# Mutating an antibody Fv against ribosomal protein bS16

Target, small ribosomal subunit protein bS16: MAVRIRLTRTGAKKQPYYRVVVADSRSPRDGRFIEILGHYNPRVDPPEIVVDTEKAAEWIKRGAQPSETVRALLVKAGLEMCKTSGKGAQPAEANAAAAEAAEN

Starting Fv: VH: EVQLVESGGGLIQPGGSLRLSCSASEFILSKNYMTWVRQAPGKGLEWVSIIIPDGSTGYADSVKGRFSISRDDSRNTLYLQMNSLRAEDTAVYYCARLPVGYIASPSDDNRDIWGQGTMVTVSS VL: QSALTQPPSASGSPGQSVTISCTGTRSDVRSYKKMSWYQQHPGKAPKLIISENSKRPSGVPARFSGSKSGNRASLTVSGLQTEDEADYYCSSFSISKLKYVFGTGTKVTVL

Computed backbone of the complex, before any changes:
């Protein structure tokens, strides 16, 4: 089972606001998700990032795949494991763990 | 100046209802994490409820199902609807903007903002 | 239980240091990782003095410091002054639960 960490838009039209969520990749973008890790408000300057990086790291170690946008937010929030470039930096075993965690 | 002002407290009998209001000056409630916090006489602080910019809410277990937080964005006003009131709900109720502890933005701090409180007394 | 446990009281003479502990349950460690501390004088609303475990908001004296390790957070008031006599509360927020928790409170007395 593939687990993603992605943004889900919850703000009104022209008033963007996002949740950072853990979801099964087969779920609709705005459908059911496993867990909320945080929120992102691009409408303030500087943009407000509110995210539990320790829970995000646990999910990634279990193989959850953050979108490129989420990965950038996690780097800005100080998550060291996301600072390395590209997908090649993620441990292979993390994918299997995230698939197993998503079934729970 | 940046202010929160609570109103709507008073004396009510058990089982009754009250609606608290909190007006904000010089900041926009709908862009913020807004909370209600209460303090019974001589007791400590107890968190009650939160509403965040997308309208999502959270409640303390002690009030879930009885209390409802909402806001009116056009009036820049926060509300707490309190139903099925009990004696243990007697407290000063504060509305507040409190830090959430996970902000990565390096700019000026989200300082706490508290109102002066409004007293709710639930007594026969 | 979601409450954070604090000692009910602490005291010191002017110029001494006082340290207040704030202890969560094991189940709170994953949810409540960033601790804030509030000071409250009688009859007044609380005031934030520490956020994110150790950060002081602008205007808070340097004699206030905070730390956290595991499920225990600490607030230290060094160089205790008479105006530091107040109630102190730890607090934390869980993003995933959309919940705050407050500590049980500590009354600090300046002797």
């Amino acid at each position: 089972m593939a687990v993603r960490i992605r943004l889900t838009r919850t703000g009104a039209k022209k008033q963007p606001y996002y949740r950072v969520v853990v979801a099964d990749s087969r779920s609709p973008r705005d459908g059911r998700f496993i867990e909320i890790l945080g929120h992102y408000n691009p409408r303030v300057d500087p943009p407000e990032i509110v995210v539990d990086t320790e829970k995000a790291a646990e999910w990634i170690k279990r193989g959850a795949q953050p979108s490129e946008t989420v990965r950038a937010l996690l780097v800005k929030a100080g998550l060291e494991m996301c600072k390395t470039s590209g997908k090649g930096a993620q441990p292979a075993e993390a994918n299997a763990a995230a698939a197993e965690a998503a079934e729970n | 100046e940046v202010q929160l002002v609570e109103s709507g407290g008073g004396l009510i009998q058990p089982g009754g209802s009250l609606r608290l209001s909190c007006s904000a000056s010089e900041f926009i409630l709908s862009k913020n994490y807004m909370t209600w916090v209460r303090q019974a006489p001589g007791k400590g602080l107890e968190w009650v409820s939160i509403i965040i910019p997308d309208g999502s809410t959270g409640y303390a277990d002690s009030v879930k199902g009885r209390f409802s937080i909402s806001r009116d964005d056009s009036r820049n006003t926060l509300y707490l609807q309190m139903n099925s009131l009990r004696a243990e709900d007697t407290a000063v109720y504060y509305c507040a903007r409190l830090p959430v502890g996970y902000i990565a933005s390096p700019s000026d701090d989200n300082r706490d903002i508290w109102g002066q409180g409004t007293m709710v007394t639930v007594s026969s | 239980q979601s409450a954070l446990t604090q000692p009910p009281s602490a005291s010191g003479s002017p110029g001494q240091s006082v340290t207040i502990s704030c202890t969560g349950t094991r189940s709170d460690v994953r949810s409540y990782k960033k601790m804030s501390w509030y000071q409250q004088h009688p009859g007044k609303a609380p005031k934030l003095i520490i956020s994110e475990n150790s950060k002081r908001p602008s205007g808070v004296p340097a004699r206030f410091s905070g730390s956290k390790s595991g499920n225990r957070a600490s607030l230290t008031v060094s160089g205790l002054q008479t105006e530091d006599e107040a109630d102190y509360y730890c607090s934390s927020f869980s993003i995933s639960k959309l919940k705050y928790v407050f500590g049980t409170g500590t009354k600090v007395t300046v002797l």

The site centres on target strand residues I36–H39 and E48–V51, bordered by an acidic patch (D52, E54, E58), a loop carrying R43 and V44, and the group T10, Y17 and R19. Numbering is sequential along each chain. All structures and outcomes here are predictions, with no measurements behind them.

## 1. Heavy-chain Y102L

In CDR-H3, Y102 rests against target V50, V51 and D52. In predicted binding, Y102L makes the binder inferior to the starting design, which remains the working design. Leucine cannot be placed reliably, so a need for the aromatic ring is only a tentative explanation.

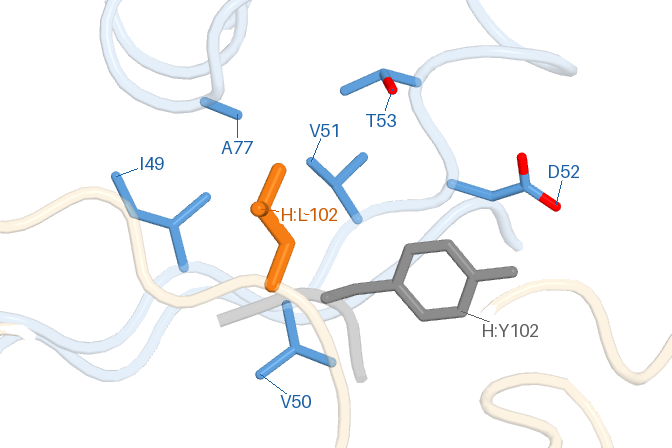
Heavy-chain Y102L near target V50, V51 and D52, with the old side chain gray, the new one orange and target residues blue. These views use one predicted model apiece and draw its polar contacts as dashes; the text follows the consensus of the predictions, so the two can differ.

## 2. Heavy-chain N32K

N32, in CDR-H1, has no stable target contact. With N32K, predicted affinity increases, and the mutation is kept. Lysine makes no stable contact either, so the effect may be indirect. Heavy-chain S105 gains a hydrogen bond to the target P47 backbone and light-chain I95 meets target L37, while heavy-chain S107 leaves target P46.

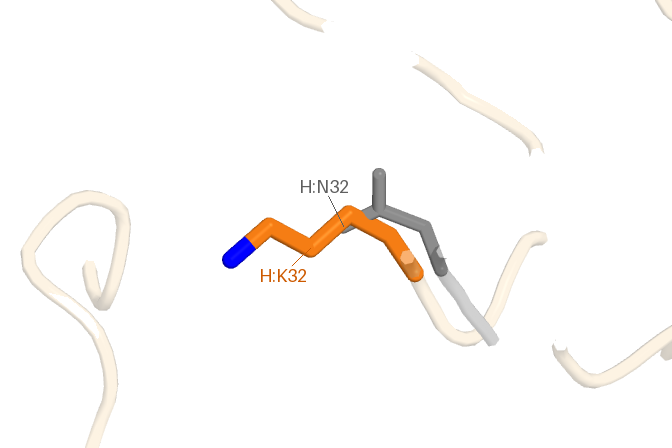
Heavy-chain N32K, with no target residue near enough to draw.

## 3. Light-chain K33R

K33, in CDR-L1, forms a salt bridge with target E54. The substitution is neutral for modelled affinity and is not kept. Arginine bridges target D52, E54 and E58, but the cost of desolvating these charges may offset the added pairing.

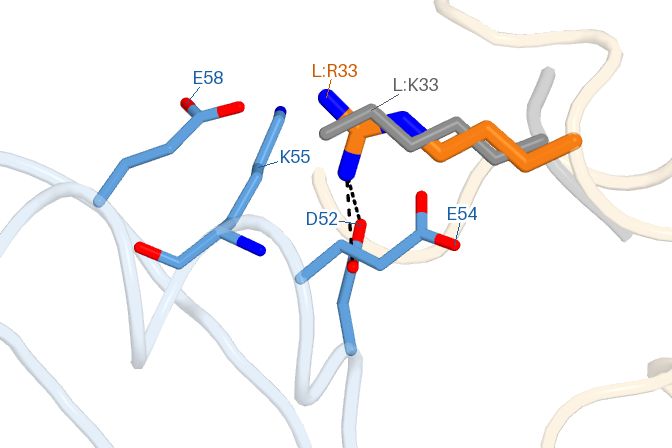
Light-chain K33R beside target D52, E54, K55 and E58.

## 4. Heavy-chain V100P + light-chain K33R + K34R + K97E

Heavy-chain V100 touches target V50, and light-chain K33 pairs with target E54. Light-chain K34 and K97 have no lasting contacts. In computed binding, the combination improves on the working design and replaces it.

P100 retains the contact with target V50. R33 bridges target D52 and E58, R34 takes target E54, and E97 stays unpaired. Heavy-chain K32 also gains a bridge to target E48. Sharing the acidic patch between two arginines may help, but no single mutation can be credited.

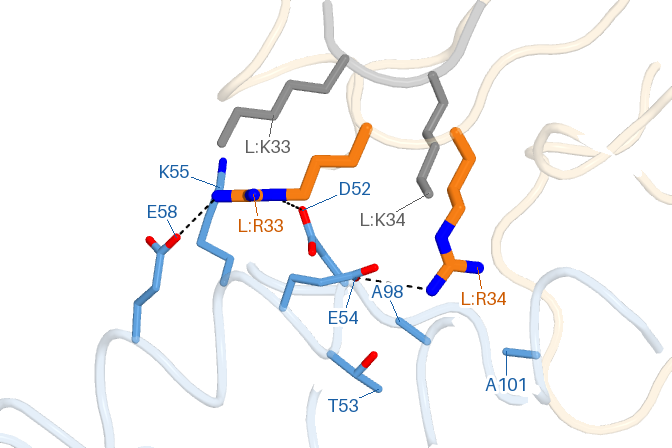
Light-chain K33R + K34R near target D52, T53, E54 and E58.

## 5. Heavy-chain I52L

I52, in CDR-H2, lies against target H39. The binder with I52L is predicted to be a comparable hit, and isoleucine stays. Leucine, similar in size and hydrophobicity, preserves the contact, while heavy-chain Y33 gains a hydrogen bond to target Y17 without evident benefit.

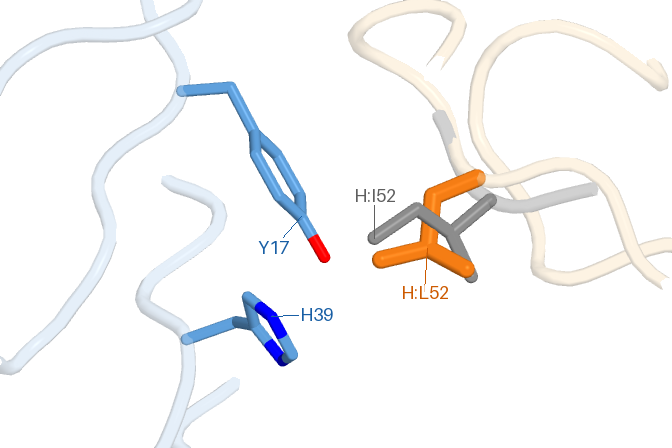
Heavy-chain I52L beside target Y17 and H39.

## 6. Heavy-chain S30G + K31D

In CDR-H1, S30 has no stable partner and K31 touches target V44. The pair is predicted to make binding superior to that of the working design, and both mutations are carried forward.

The G30 backbone hydrogen-bonds to target R43. D31 keeps the V44 contact, bridges target R43 and bonds through its backbone to target N41. An acid plausibly suits the nearby arginine better than lysine does, and glycine may let the loop settle, though their contributions are not separated.

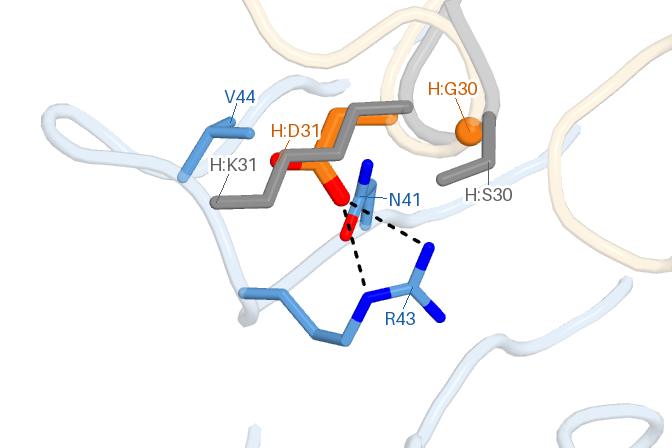
Heavy-chain S30G + K31D near target N41, R43 and V44.

## 7. Heavy-chain P99I + light-chain S31K

Neither P99 in CDR-H3 nor S31 in CDR-L1 consistently touches the target. The mutant's predicted affinity matches that of the working design, which stays. Both new residues also remain unengaged, although heavy-chain Y102 picks up packing against target V50.

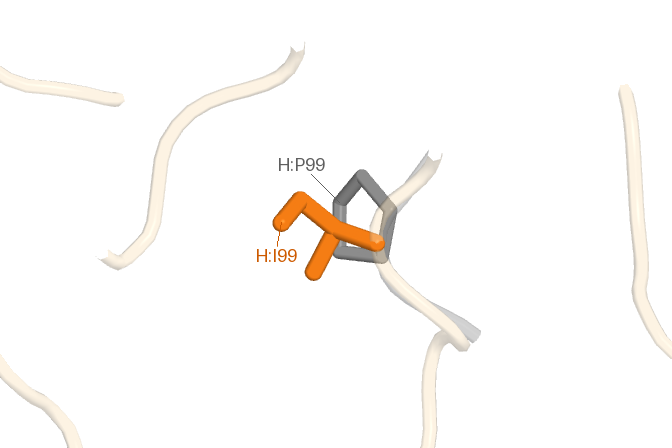
Heavy-chain P99I, with no target residue within drawing range.

## 8. Heavy-chain Y33I + light-chain I95V

Y33 hydrogen-bonds to target H39 and touches V50, while I95, in CDR-L3, covers target V50–D52. The substitutions are neutral for expected affinity and are dropped. I33 only grazes target V50, and V95 sits against target G38. The contacts do not explain why this thinner interface is tolerated.

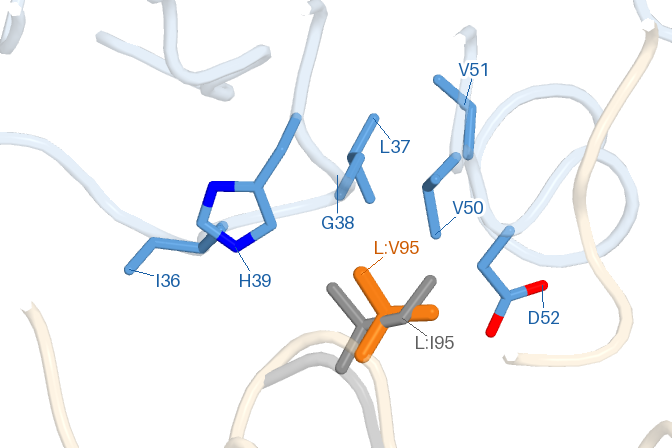
Light-chain I95V near target G38 and V50–D52.

## 9. Heavy-chain I52F

I52 contacts target H39. In predicted binding, I52F is a step backward and is discarded. Phenylalanine still meets H39, and heavy-chain Y33 gains a hydrogen bond to target Y17, but light-chain I95 trades target V50 for I36. The bulkier ring may disturb neighbouring packing.

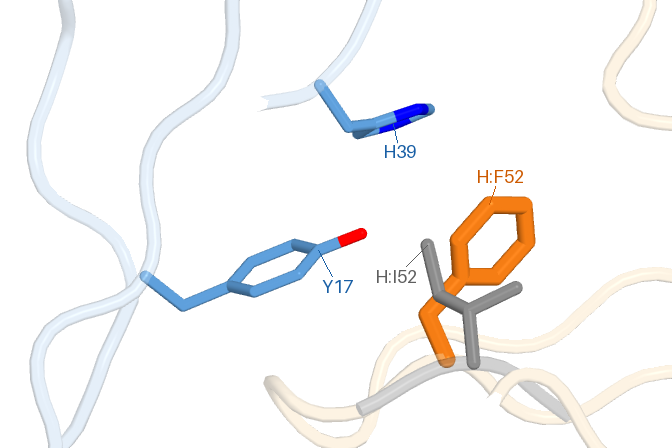
Heavy-chain I52F beside target Y17 and H39.

## 10. Heavy-chain P53E + light-chain I95F

P53, in CDR-H2, rests on target Y17, and I95 on target V50–D52. This binder is computed to be a far weaker hit and is not kept.

E53 hydrogen-bonds to target Y17 but approaches the like-charged target E48. F95 spreads onto target I36–H39, while heavy-chain G30 and D31 lose their backbone hydrogen bonds. Repulsion, crowding or both may outweigh the broader contact.

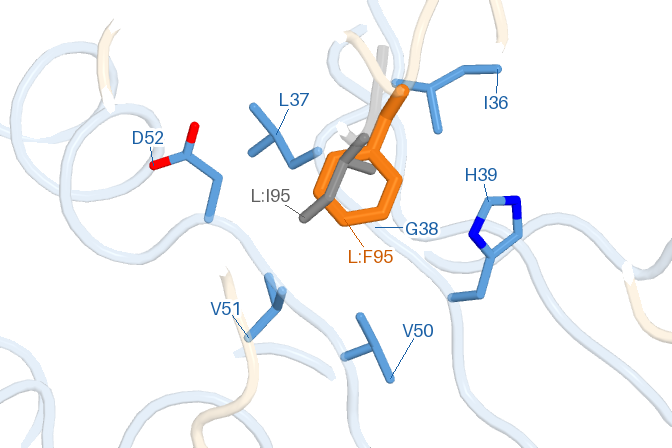
Light-chain I95F near target I36–H39 and V50–D52.

## 11. Heavy-chain A104G

A104, in CDR-H3, pairs backbone to backbone with target I49 and packs against I49 and A77. A104G leaves predicted binding on par with the working design, and alanine stays. Glycine loses the packing but keeps the hydrogen bond, suggesting that the methyl group contributes little.

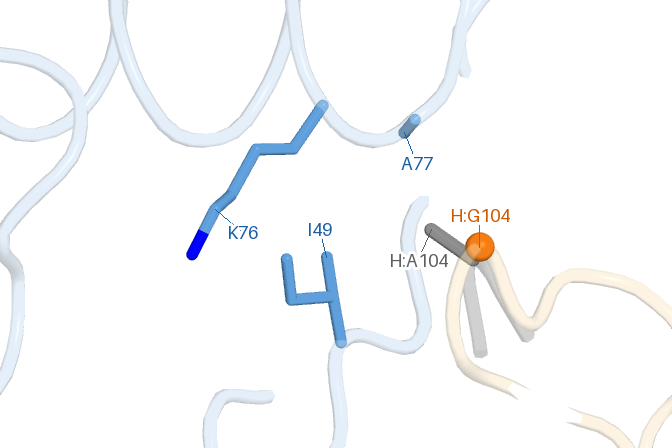
Heavy-chain A104G near target I49, K76 and A77.

## 12. Heavy-chain Y102E

Y102 now shares a backbone hydrogen bond with target V51 and lies against V51 and D52. With Y102E, predicted affinity decreases sharply, and the mutant is discarded. Those contacts vanish, and the new carboxylate sits near target D52, probably adding repulsion to the loss of the ring.

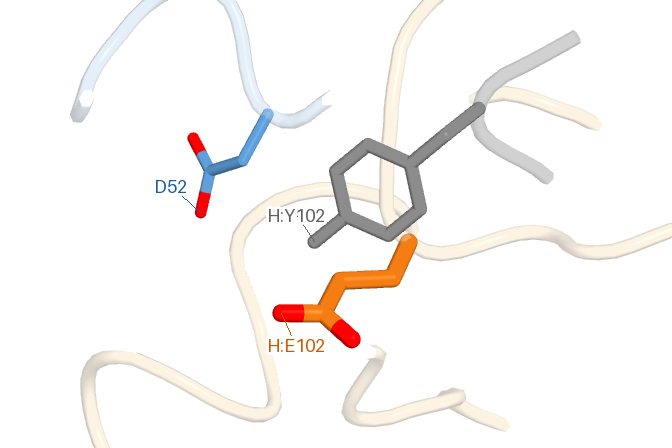
Heavy-chain Y102E near target D52, with the old binder overlaid on the new pose.

## 13. Heavy-chain Y102F + light-chain S96N

Y102 engages target V51 and D52, while S96, in CDR-L3, brushes target I36 and K55. The substitutions are neutral for predicted affinity and are not adopted. F102 preserves the packing and backbone bond, and N96 hydrogen-bonds to the target I36 backbone. The tyrosine hydroxyl looks dispensable, unless N96 compensates for it.

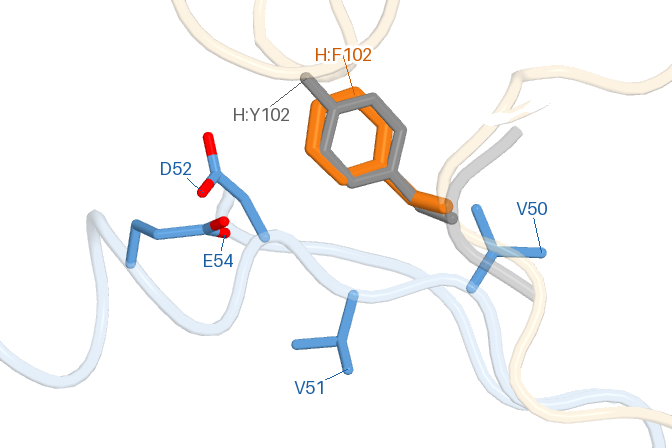
Heavy-chain Y102F beside target V50–D52 and E54.

## 14. Heavy-chain P53M + Y102R + I103K + N110K

P53 contacts target Y17, and Y102 target V51 and D52. In CDR-H3, I103 skims target E48–V50 and N110 skims E48. In modelled binding, the set is a large step backward and is dropped.

M53 keeps target Y17, R102 bridges target D52 and E54, K103 bridges target E48, and K110 is unengaged. However, the backbone bonds from heavy-chain positions 30, 31 and 102 disappear. The new salt bridges apparently cannot make up for these losses.

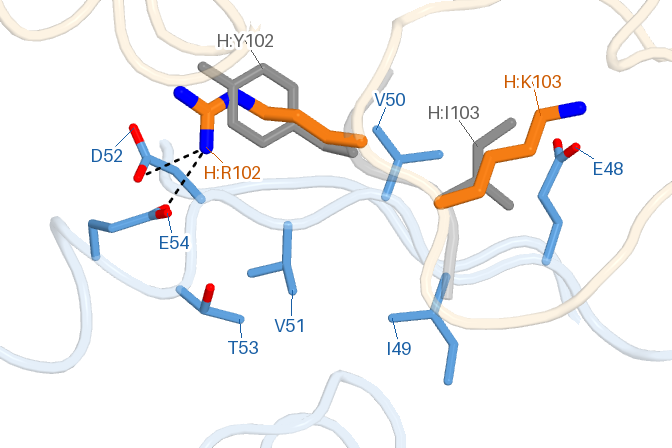
Heavy-chain Y102R + I103K along target E48–E54.

## 15. Heavy-chain D54T

D54, in CDR-H2, hydrogen-bonds to target T10 and packs against T10 and Y17. The binder with D54T is predicted to be a much weaker hit, so aspartate stays. Threonine's placement is uncertain, but a neutral, branched side chain may be unable to reproduce the carboxylate's fit.

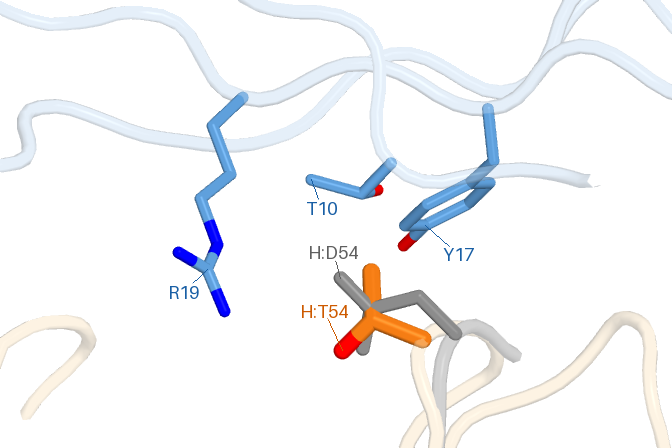
Heavy-chain D54T near target T10, Y17 and R19.

## 16. Heavy-chain P53W + D54E + Y102R + light-chain I95A

P53 and D54 occupy the target's T10/Y17 patch, while Y102 and I95 together cover target V50–D52. These mutations make predicted binding far inferior to that of the working design, and none is kept.

The binder shifts on the target. W53 packs broadly, heavy-chain E54 bridges target R19, and A95 stays on target V50 and V51, but R102 makes only glancing contact. Hydrogen bonds to target T10, R43 and V51 are lost, so displacement may cost more than the new contacts return.

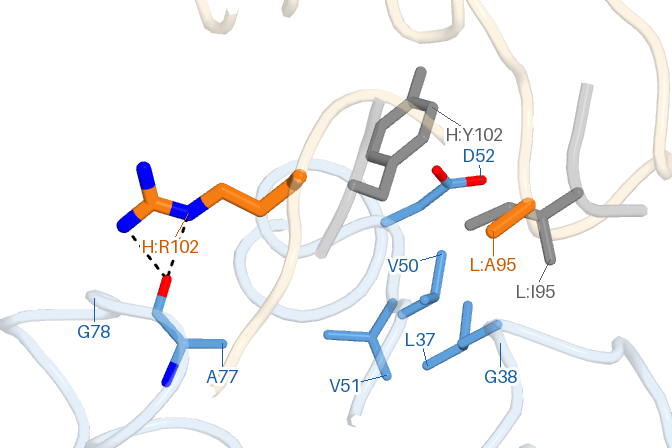
Light-chain I95A + heavy-chain Y102R near target L37, G38, V50–D52 and A77.

## 17. Heavy-chain I52F + I103M + N110L + light-chain I95L

I52 meets target H39, I103 and N110 lightly touch target E48, and I95 covers target V50–D52. Predicted affinity decreases, and the working design stands. F52 keeps target H39, M103 packs against target E48, and L110 has no stable partner. Both L95 and heavy-chain Y33 lose target V50. I52F, already unfavourable alone, may account for the decline.

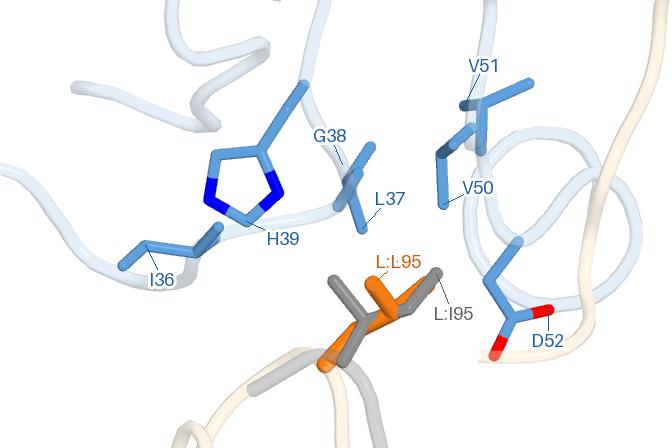
Light-chain I95L near target G38 and V50–D52.

## 18. Heavy-chain D31S + Y102R + I103V + light-chain R33Q

D31 engages target N41, R43 and V44, and Y102 target V51 and D52. I103 skims target E48–V50, and R33 bridges target D52 and E58. The substitutions reduce predicted affinity and are discarded.

S31 and V103 make only faint contacts, and Q33 merely rests against target E54. R102 bridges target D52 and E54 but loses the backbone bond to V51. Several lost interactions probably share the blame.

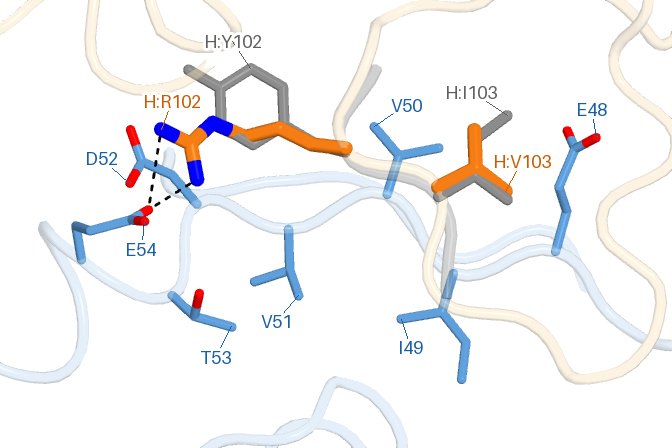
Heavy-chain Y102R + I103V along target E48–E54.

## The final design and what bS16 wants

Mutant 6 is the best design, with predicted binding far better than at the start and a moderately confident interface. It carries heavy-chain S30G + K31D + N32K + V100P and light-chain K33R + K34R + K97E.

Final Fv: VH: EVQLVESGGGLIQPGGSLRLSCSASEFILGDKYMTWVRQAPGKGLEWVSIIIPDGSTGYADSVKGRFSISRDDSRNTLYLQMNSLRAEDTAVYYCARLPPGYIASPSDDNRDIWGQGTMVTVSS VL: QSALTQPPSASGSPGQSVTISCTGTRSDVRSYRRMSWYQQHPGKAPKLIISENSKRPSGVPARFSGSKSGNRASLTVSGLQTEDEADYYCSSFSISELKYVFGTGTKVTVL

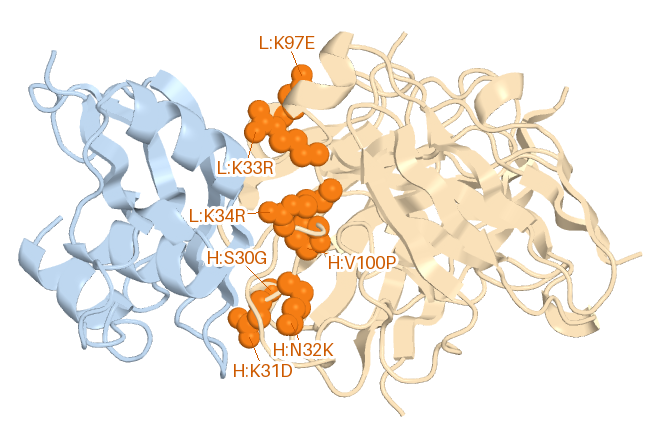
The final complex, with the target pale blue, the binder pale orange and side chains that differ from the start as orange spheres.

At the centre, the predictions favour CDR-H3 backbone pairing with target I49 and V51. Heavy-chain 102 is best aromatic, whether tyrosine or phenylalanine, and heavy-chain 104 accepts alanine or glycine. Heavy-chain P100 and light-chain I95 supply hydrophobic packing around target V50.

At the edges, they favour aspartate at heavy-chain 54 against target T10 and Y17, and isoleucine or leucine at heavy-chain 52 against target H39. Complementary charges complete the favoured interface: heavy-chain D31 faces target R43, heavy-chain K32 faces target E48, and light-chain R33 and R34 face the acidic patch.

The predictions disfavour leucine or glutamate at heavy-chain 102, threonine at 54 and phenylalanine at 52. Every mutant that puts arginine at heavy-chain 102 or replaces heavy-chain P53 also fares worse, although these changes appear only in combinations. Preserving the backbone hydrogen bonds is favoured over trading them for extra salt bridges or bulk.